The target was a MerR family transcriptional regulator from Gammaproteobacteria, possibly just one domain of it. The site combined its N-terminal loop, a short strand and neighbouring helical surfaces.

Target sequence: MAVTGMIFDETAEITVVELCAACSVDQQMIKDLIAEGILELIDNGGEKTRLPYSSVRRTHTVVHLQRDLGVNLAGAALALELLERIEHLRARLRQR

Starting nanobody: QVQLQESGGGLVQAGGSLRLSCTTSGLTFIYYALSWFRQAPGEEREFVGAILPVGDRTDYADSVKGRFTISRDNAKNTFYLQMNSLKTEDTAVYYCAAIPADSRLSSDYVDYWGQGTQVTVSS

Structure prediction before any mutation:
């Protein structure tokens, strides 16, 4: 049985600075996503403020929805919820 | 189509070093933990180590800690396994793998595997 790494469970963390770099956004965008409920902080440490690593996919998705489709932030939040619901349902189908 | 391809395998003397590369195409690189596994003949495939593409966070199997280092070059869609102080028990086929970084990380969740490259460590 292969030993799996522990660094990559759901509790893996990323800093705001790292998230901005990964998604090519500024910190104001991250604040806007938090205000919209799209992202949630683990703690607030200024530049060392931490978020779940899942924030990368969520941020990247929202940025591309806005840039590519011109949706506003509320529309991007709805689209993100729907996309994540689709993935949940697909995962349940693979378990059948 | 997502493809992962290992290179750099070969024969090396014990105590020597070798560097493997994994070149990816079609992969949205920032969504994945970039991982190395290995499989010796007659054994199950075992985890070697992994790196997140953001933050340079790494994890390694105990058997390789201090000897192996994973690094990445996001611009080239490539990540690497630097193997130092090689031992005969490191002889195996080495596979690169992509695991979604936002899920629980286990071999059961590997989305994509490379085809493998042979590393042989002679005494």
């Amino acid at each position: 049985m292969a030993v799996t790494g522990m660094i990559f469970d759901e509790t893996a963390e990323i800093t705001v600075v790292e998230l901005c770099a990964a998604c090519s956004v500024d910190q104001q965008m991250i604040k806007d996503l938090i205000a919209e409920g799209i992202l949630e902080l683990i703690d607030n440490g200024g530049e060392k403020t931490r978020l779940p690593y899942s924030s990368v996919r969520r941020t990247h998705t929202v940025v591309h929805l806005q840039r590519d489709l011109g949706v506003n932030l509320a529309g991007a939040a709805l689209a993100l919820e729907l996309l994540e619901r689709i993935e949940h349902l697909r995962a349940r189908l693979r378990q059948r | 189509q997502v493809q992962l391809q290992e290179s750099g395998g070969g024969l090396v003397q014990a105590g020597g070093s070798l560097r493997l590369s994994c070149t990816t195409s079609g992969l949205t690189f920032i969504y994945y933990a970039l991982s190395w596994f290995r499989q010796a003949p007659g054994e199950e495939r075992e985890f070697v180590g992994a790196i997140l593409p953001v933050g340079d966070r790494t994890d390694y199997a105990d058997s390789v800690k201090g000897r192996f280092t994973i690094s990445r070059d996001n611009a080239k869609n490539t990540f690497y396994l630097q193997m130092n102080s090689l031992k005969t028990e490191d002889t195996a086929v080495y596979y690169c793998a992509a695991i979604p970084a936002d899920s629980r990380l286990s071999s059961d969740y590997v989305d994509y595997w490379g085809q493998g490259t042979q590393v042989t460590v002679s005494s």

All structures and changes in binding described here were computed, not measured. Numbering runs sequentially along each chain, not by an antibody scheme, and every substitution was in the binder.

The first variant changed glycine 55 to valine in CDR2 and serine 103 to glycine in CDR3, in a starting design with no reliable pose. The pair was expected to help and became the running best. Val55 rested against target Ile14, Glu18 and Tyr53, while Gly103 made no steady contact, suggesting that valine supplied a hydrophobic foothold.

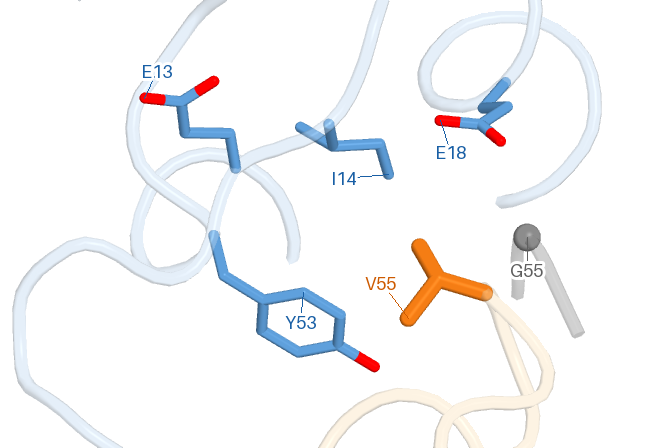
Glycine 55 to valine near target Ile14, Glu18 and Tyr53, with the old residue gray, the new orange and the target's blue. Throughout, dashed lines are the polar contacts of just the one model drawn; the discussion ignores those that don't recur across predictions.

Next came alanine 50 to glutamate and arginine 57 to isoleucine in CDR2, with glycine 103 to serine. Of these, only binder Arg57 had reached the target, grazing its Ile7. This was expected to hurt greatly. No dependable pose remained, perhaps because glutamate brought charge near a hydrophobic stretch of the target loop.

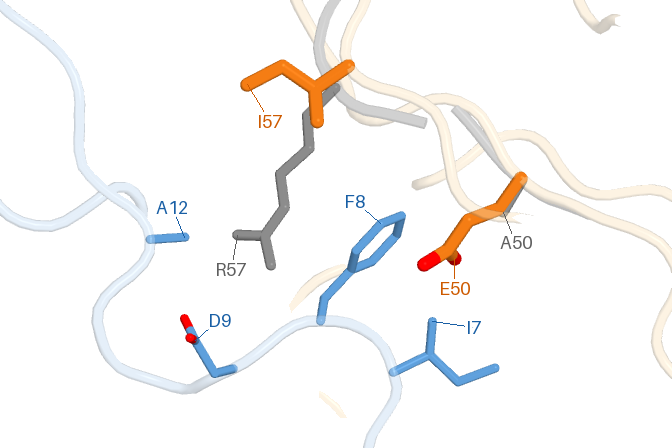
Alanine 50 to glutamate and arginine 57 to isoleucine, overlaid on the earlier pose near target Ile7 and Phe8.

Changing valine 55 to serine altered only the side chain lying against target Ile14, Glu18 and Tyr53. The substitution was expected to hurt, and the pose became uncertain. Small, polar serine probably could not replace valine's nonpolar packing.

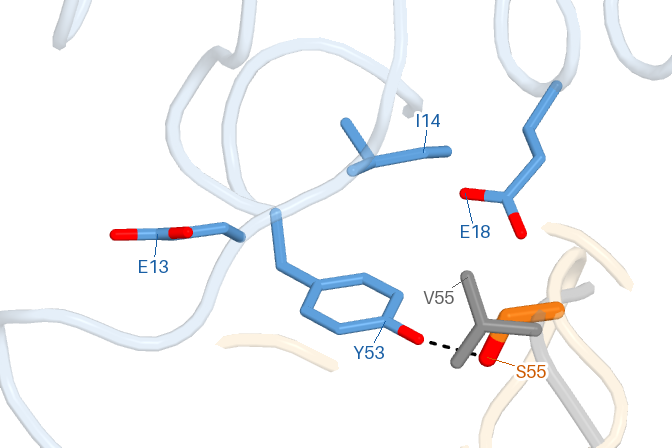
Valine 55 to serine beside target Ile14, Glu18 and Tyr53.

Another variant combined isoleucine 30 to valine in CDR1, valine 54 to asparagine in CDR2 and tyrosine 109 to serine in CDR3. Ile30 had touched target Val56 and His60 and made a backbone hydrogen bond to Tyr53; Val54 had met target Ala22 and Tyr53; Tyr109 had no steady partner. Together they were expected to hurt badly. The binder had no clear placement, possibly from losing hydrophobic surface around target Tyr53.

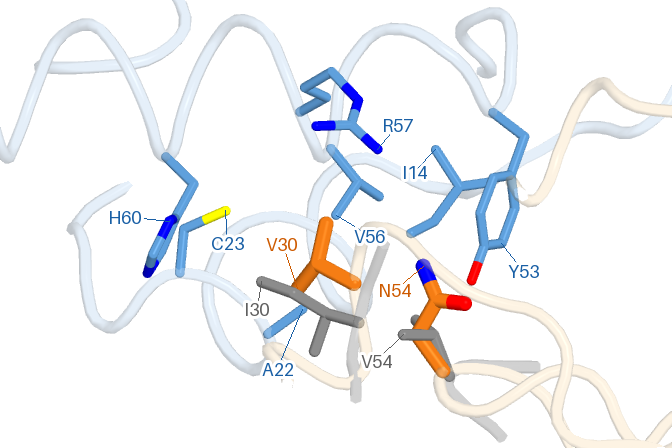
Isoleucine 30 to valine and valine 54 to asparagine, overlaid on the earlier pose near target Ala22, Tyr53 and Val56.

In CDR3, isoleucine 99 to valine accompanied leucine 105 to phenylalanine. Ile99 had lacked stable contacts, while Leu105 had leaned on target Ile7 and Phe8. Expected to help, this variant became the running best. The pose shifted, putting Val99 on target Ile7 and Phe105 on target Phe8, Ala12 and Tyr53. Binder Val54 gained a backbone hydrogen bond to that tyrosine as Ile30 lost its own. The larger ring may have bridged the target's loop and helix.

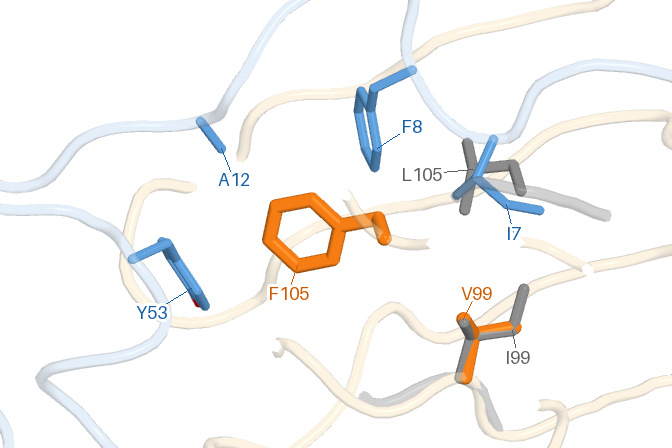
Leucine 105 to phenylalanine and isoleucine 99 to valine near target Ile7, Phe8 and Tyr53, with the old binder overlaid on the new pose.

Alanine 33 to glutamate in CDR1 was paired with tyrosine 109 to leucine. Ala33 had brushed target Ile7 and Phe8, and Tyr109 target Ala91 and Gln95. The pair was expected to hurt. Glu33 hydrogen-bonded to the target backbone at Ile7 and Phe8, but the pose moved and binder Val99 and Phe105 lost their packing on that loop. The new bonds apparently did not repay the loss.

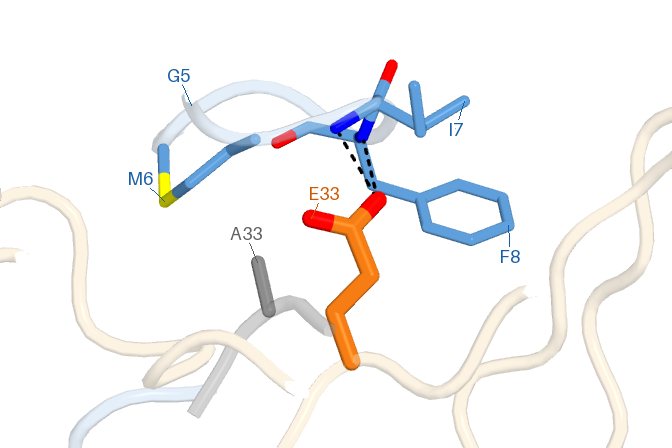
Alanine 33 to glutamate beside target Met6, Ile7 and Phe8.

Alanine 101 to proline replaced a CDR3 residue resting on target Tyr53. It was expected to hurt severely, and no reliable pose emerged. Proline restricts the backbone, which may not have suited the loop in this sequence context.

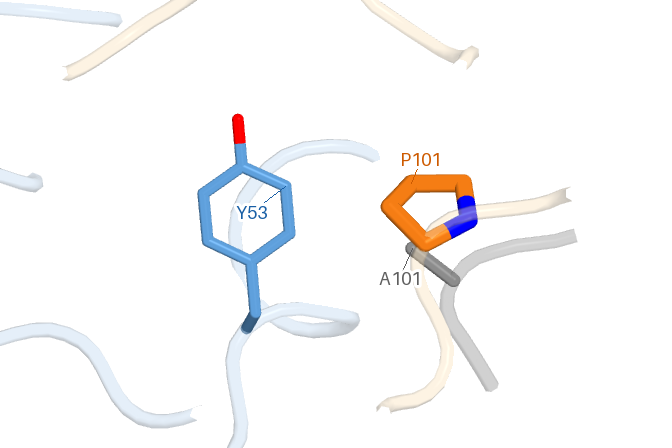
Alanine 101 to proline beside target Tyr53.

Tyrosine 31 to aspartate removed a CDR1 ring that lay against target Arg57 and His60 and hydrogen-bonded to the histidine. This was expected to hurt, leaving the pose unresolved. Although aspartate could attract arginine, it probably lacked the necessary reach and surface.

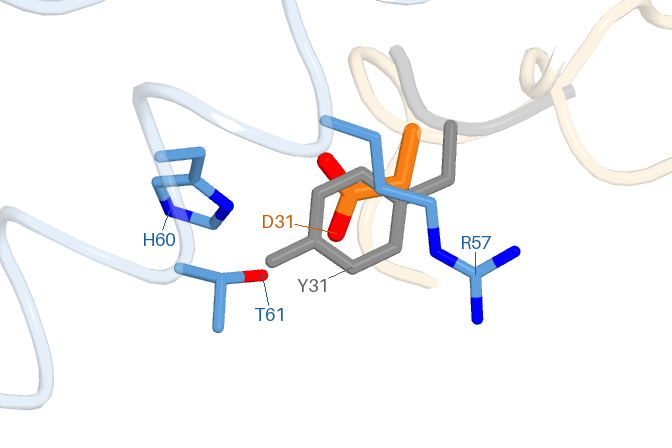
Tyrosine 31 to aspartate near target Arg57 and His60.

Tyrosine 31 to proline then came with leucine 52 to lysine and aspartate 59 to arginine, both in CDR2. Tyr31 had held target Arg57 and His60, Leu52 target Phe8 and Tyr53, and Asp59 target Phe8, close to the like-charged Asp9. The trio was expected to hurt greatly and gave no trustworthy pose. Losing a ring and putting lysine between aromatics likely outweighed any relief of repulsion.

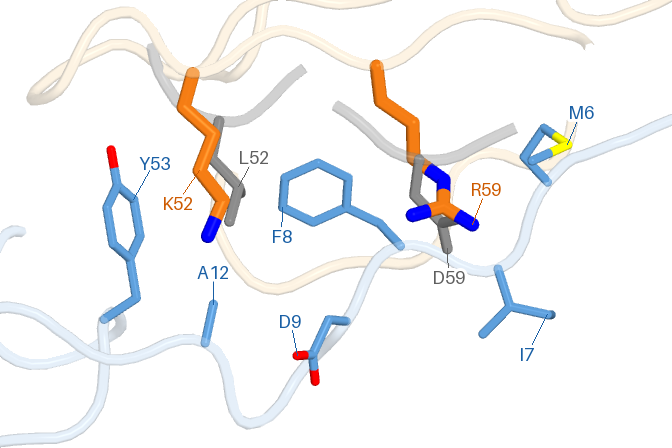
Aspartate 59 to arginine and leucine 52 to lysine near target Phe8, Asp9 and Tyr53.

Alanine 101 to serine added a hydroxyl to the methyl group facing target Tyr53. That was expected to hurt. Ser101 kept the contact, but binder Phe105 left target Ala12 and Tyr53, and binder Asp111 lost a salt bridge to target Arg94. The polar group may have unsettled CDR3.

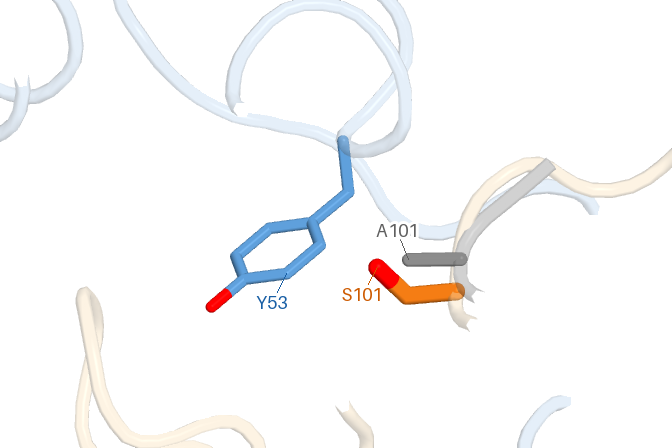
Alanine 101 to serine beside target Tyr53.

The next variant changed isoleucine 30 to tyrosine, leucine 52 to phenylalanine and glycine 103 to alanine. Ile30 had contacted target Val56 and His60, Leu52 target Phe8 and Tyr53, and Gly103, faintly, target Thr11 and Ser54. These substitutions were expected to hurt considerably. The pose was no longer well defined, and since all three added bulk, crowding was a plausible cause.

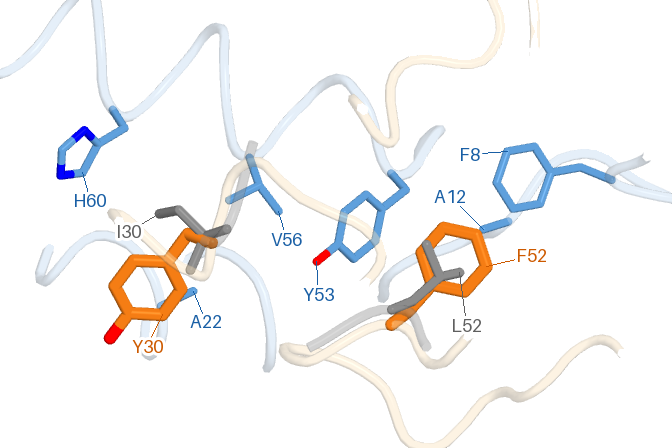
Isoleucine 30 to tyrosine and leucine 52 to phenylalanine near target Phe8, Tyr53 and His60.

Alanine 33 to isoleucine arrived with proline 100 to arginine and alanine 101 to proline. Ala33 had skimmed target Ile7 and Phe8, Pro100 had no steady partner, and Ala101 had touched target Tyr53. This combination was expected to help and became the running best. Ile33 reached target Ala12, Arg100 formed a salt bridge with target Glu87 despite the nearby target Arg57, and Pro101 covered target Tyr53 and Ser54. Because Pro101 alone had fared so poorly, moving the proline along CDR3 may have been acceptable where two in a row were not.

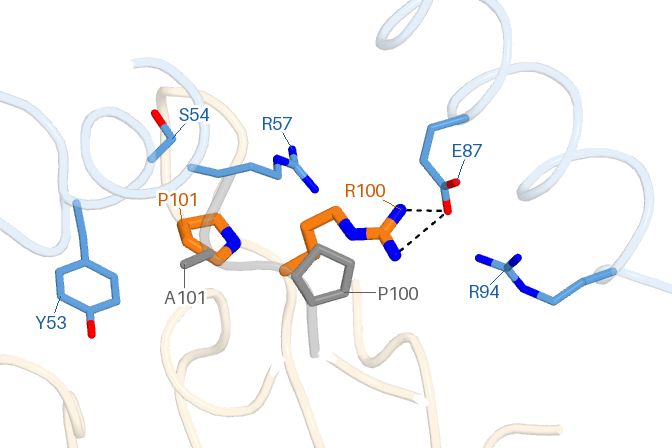
Alanine 101 to proline and proline 100 to arginine near target Tyr53, Ser54, Arg57 and Glu87.

Arginine 104 to alanine shortened a CDR3 side chain that only grazed target Thr11. It was expected to make little difference, so arginine stayed. Ala104 had no lasting contact, and there was apparently little to lose in this pose.

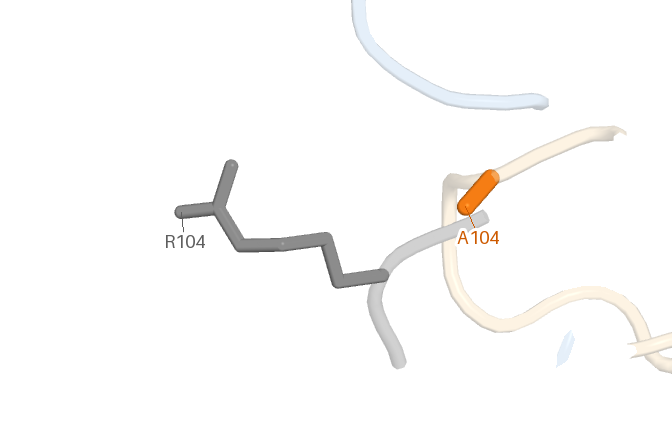
Arginine 104 to alanine, with the old binder overlaid on the new pose.

Tyrosine 109 to asparagine altered a residue that by then had no steady target contact. The substitution was expected to help and joined the running best. Asn109 found no partner either, and binder framework contacts with target Val3 and Thr4 disappeared, so the contacts did not explain the gain.

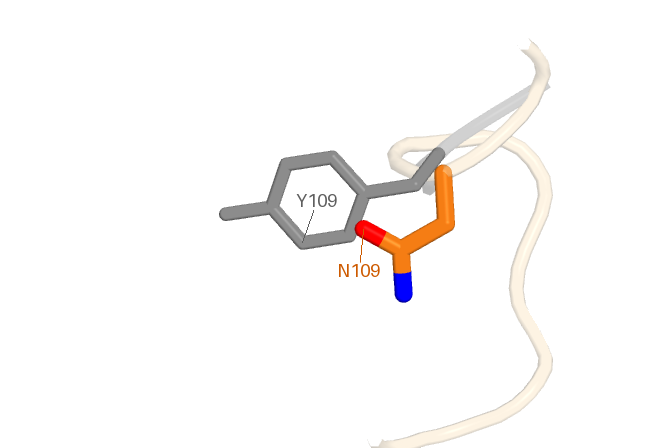
Tyrosine 109 to asparagine, with no target residue close enough to draw.

In CDR2, leucine 52 to tryptophan accompanied proline 53 to glutamine. Leu52 had sat against target Ala12 and Tyr53, and binder Pro53 had just reached that tyrosine. The variant was expected to hurt greatly. Both new residues kept those partners, but the pose shifted, costing binder Ile30 its backbone hydrogen bond to target Tyr53, regained earlier, and Ile33 its contact with target Ala12. The bulky indole may have displaced its neighbours.

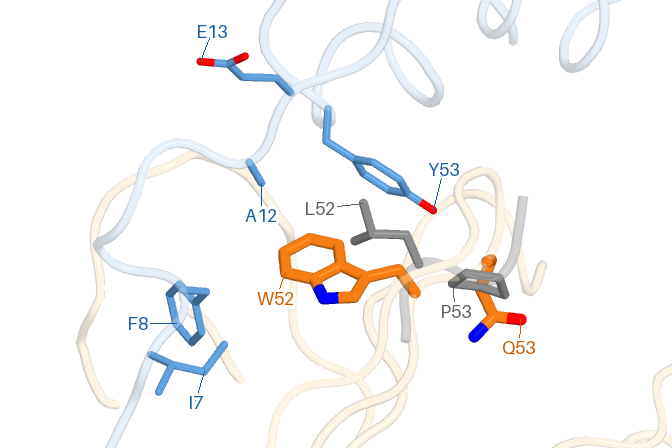
Leucine 52 to tryptophan and proline 53 to glutamine near target Ala12 and Tyr53.

Phenylalanine 105 to isoleucine was combined with valine 110 to isoleucine in CDR3. Phe105 had retained only a backbone hydrogen bond to target Glu10, and Val110 had no stable contact. The two were expected to help and were carried forward. Ile105 kept the bond and nestled against target Ile7, Glu10 and Thr11, while Ile110 reached target Val3. Branched aliphatic side chains seemingly fitted the loop well in this pose.

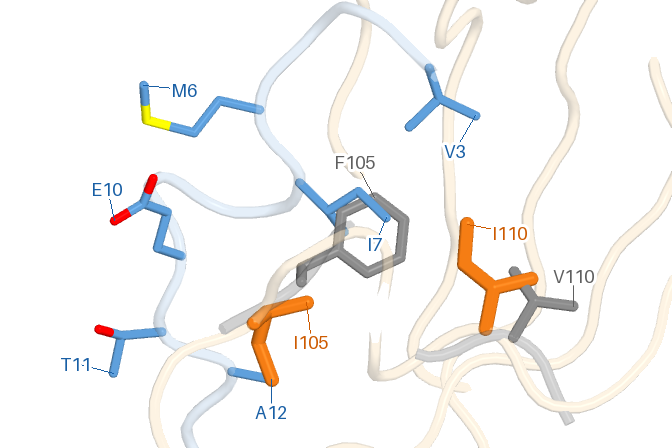
Phenylalanine 105 to isoleucine and valine 110 to isoleucine near target Val3, Ile7, Glu10 and Thr11.

Tyrosine 31 to isoleucine replaced the ring spanning target Val56, Arg57 and His60 and hydrogen-bonding to the histidine. It was expected to hurt badly. Ile31 touched the same residues without the hydrogen bond, binder Ile33 lost packing, and binder Arg57 lost its salt bridge to target Glu18. Hydrophobicity alone seemed insufficient here.

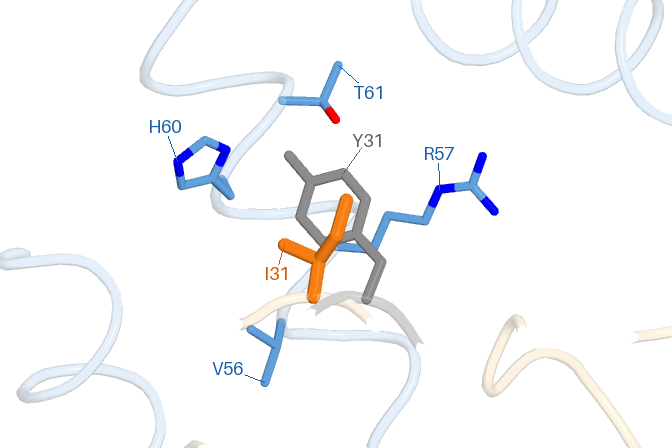
Tyrosine 31 to isoleucine beside target Val56, Arg57 and His60.

The best design overall carried Ile33, Val55, Val99, Arg100, Pro101, Gly103, Ile105, Asn109 and Ile110. It was predicted to bind far better than the start, with moderate confidence in its interface.

Final sequence: QVQLQESGGGLVQAGGSLRLSCTTSGLTFIYYILSWFRQAPGEEREFVGAILPVVDRTDYADSVKGRFTISRDNAKNTFYLQMNSLKTEDTAVYYCAAVRPDGRISSDNIDYWGQGTQVTVSS

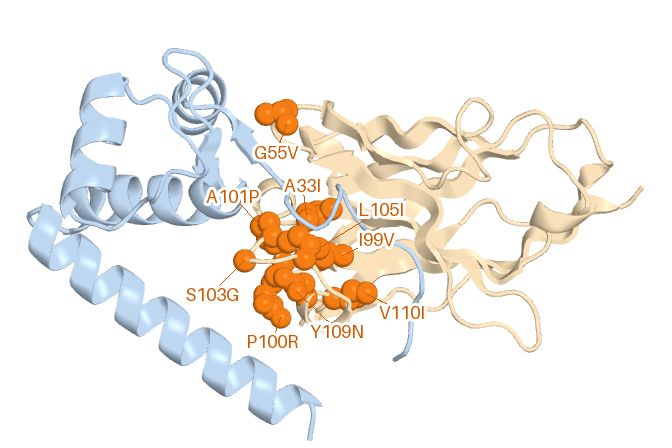
The final complex, with the target pale blue, the binder pale orange and side chains differing from the start as orange spheres.

The predictions favored a binder that covered the target's N-terminal loop and the surface around its Tyr53 with compact hydrophobic side chains. Binder Ile33, Val99, Ile105 and Ile110 lined the loop, assisted by framework Phe37, Phe47 and Trp113. Binder Leu52, Val54 and Pro101 surrounded the tyrosine, while Val55 covered target Ile14 and Glu18. Backbone hydrogen bonds and salt bridges, from binder Arg57 to target Glu18 and binder Arg104 to target Glu10, supplemented this packing.

Single substitutions gave the clearest guidance, favoring a hydrogen-bonding aromatic at binder position 31 and nonpolar residues over serine at 55 and 101. Pro101 was favored only alongside Ile33 and Arg100. Less certainly, because the substitutions came in groups, the predictions argued against glutamate at binder positions 33 and 50, a polar residue at 54, and charge or a larger aromatic side chain at 52.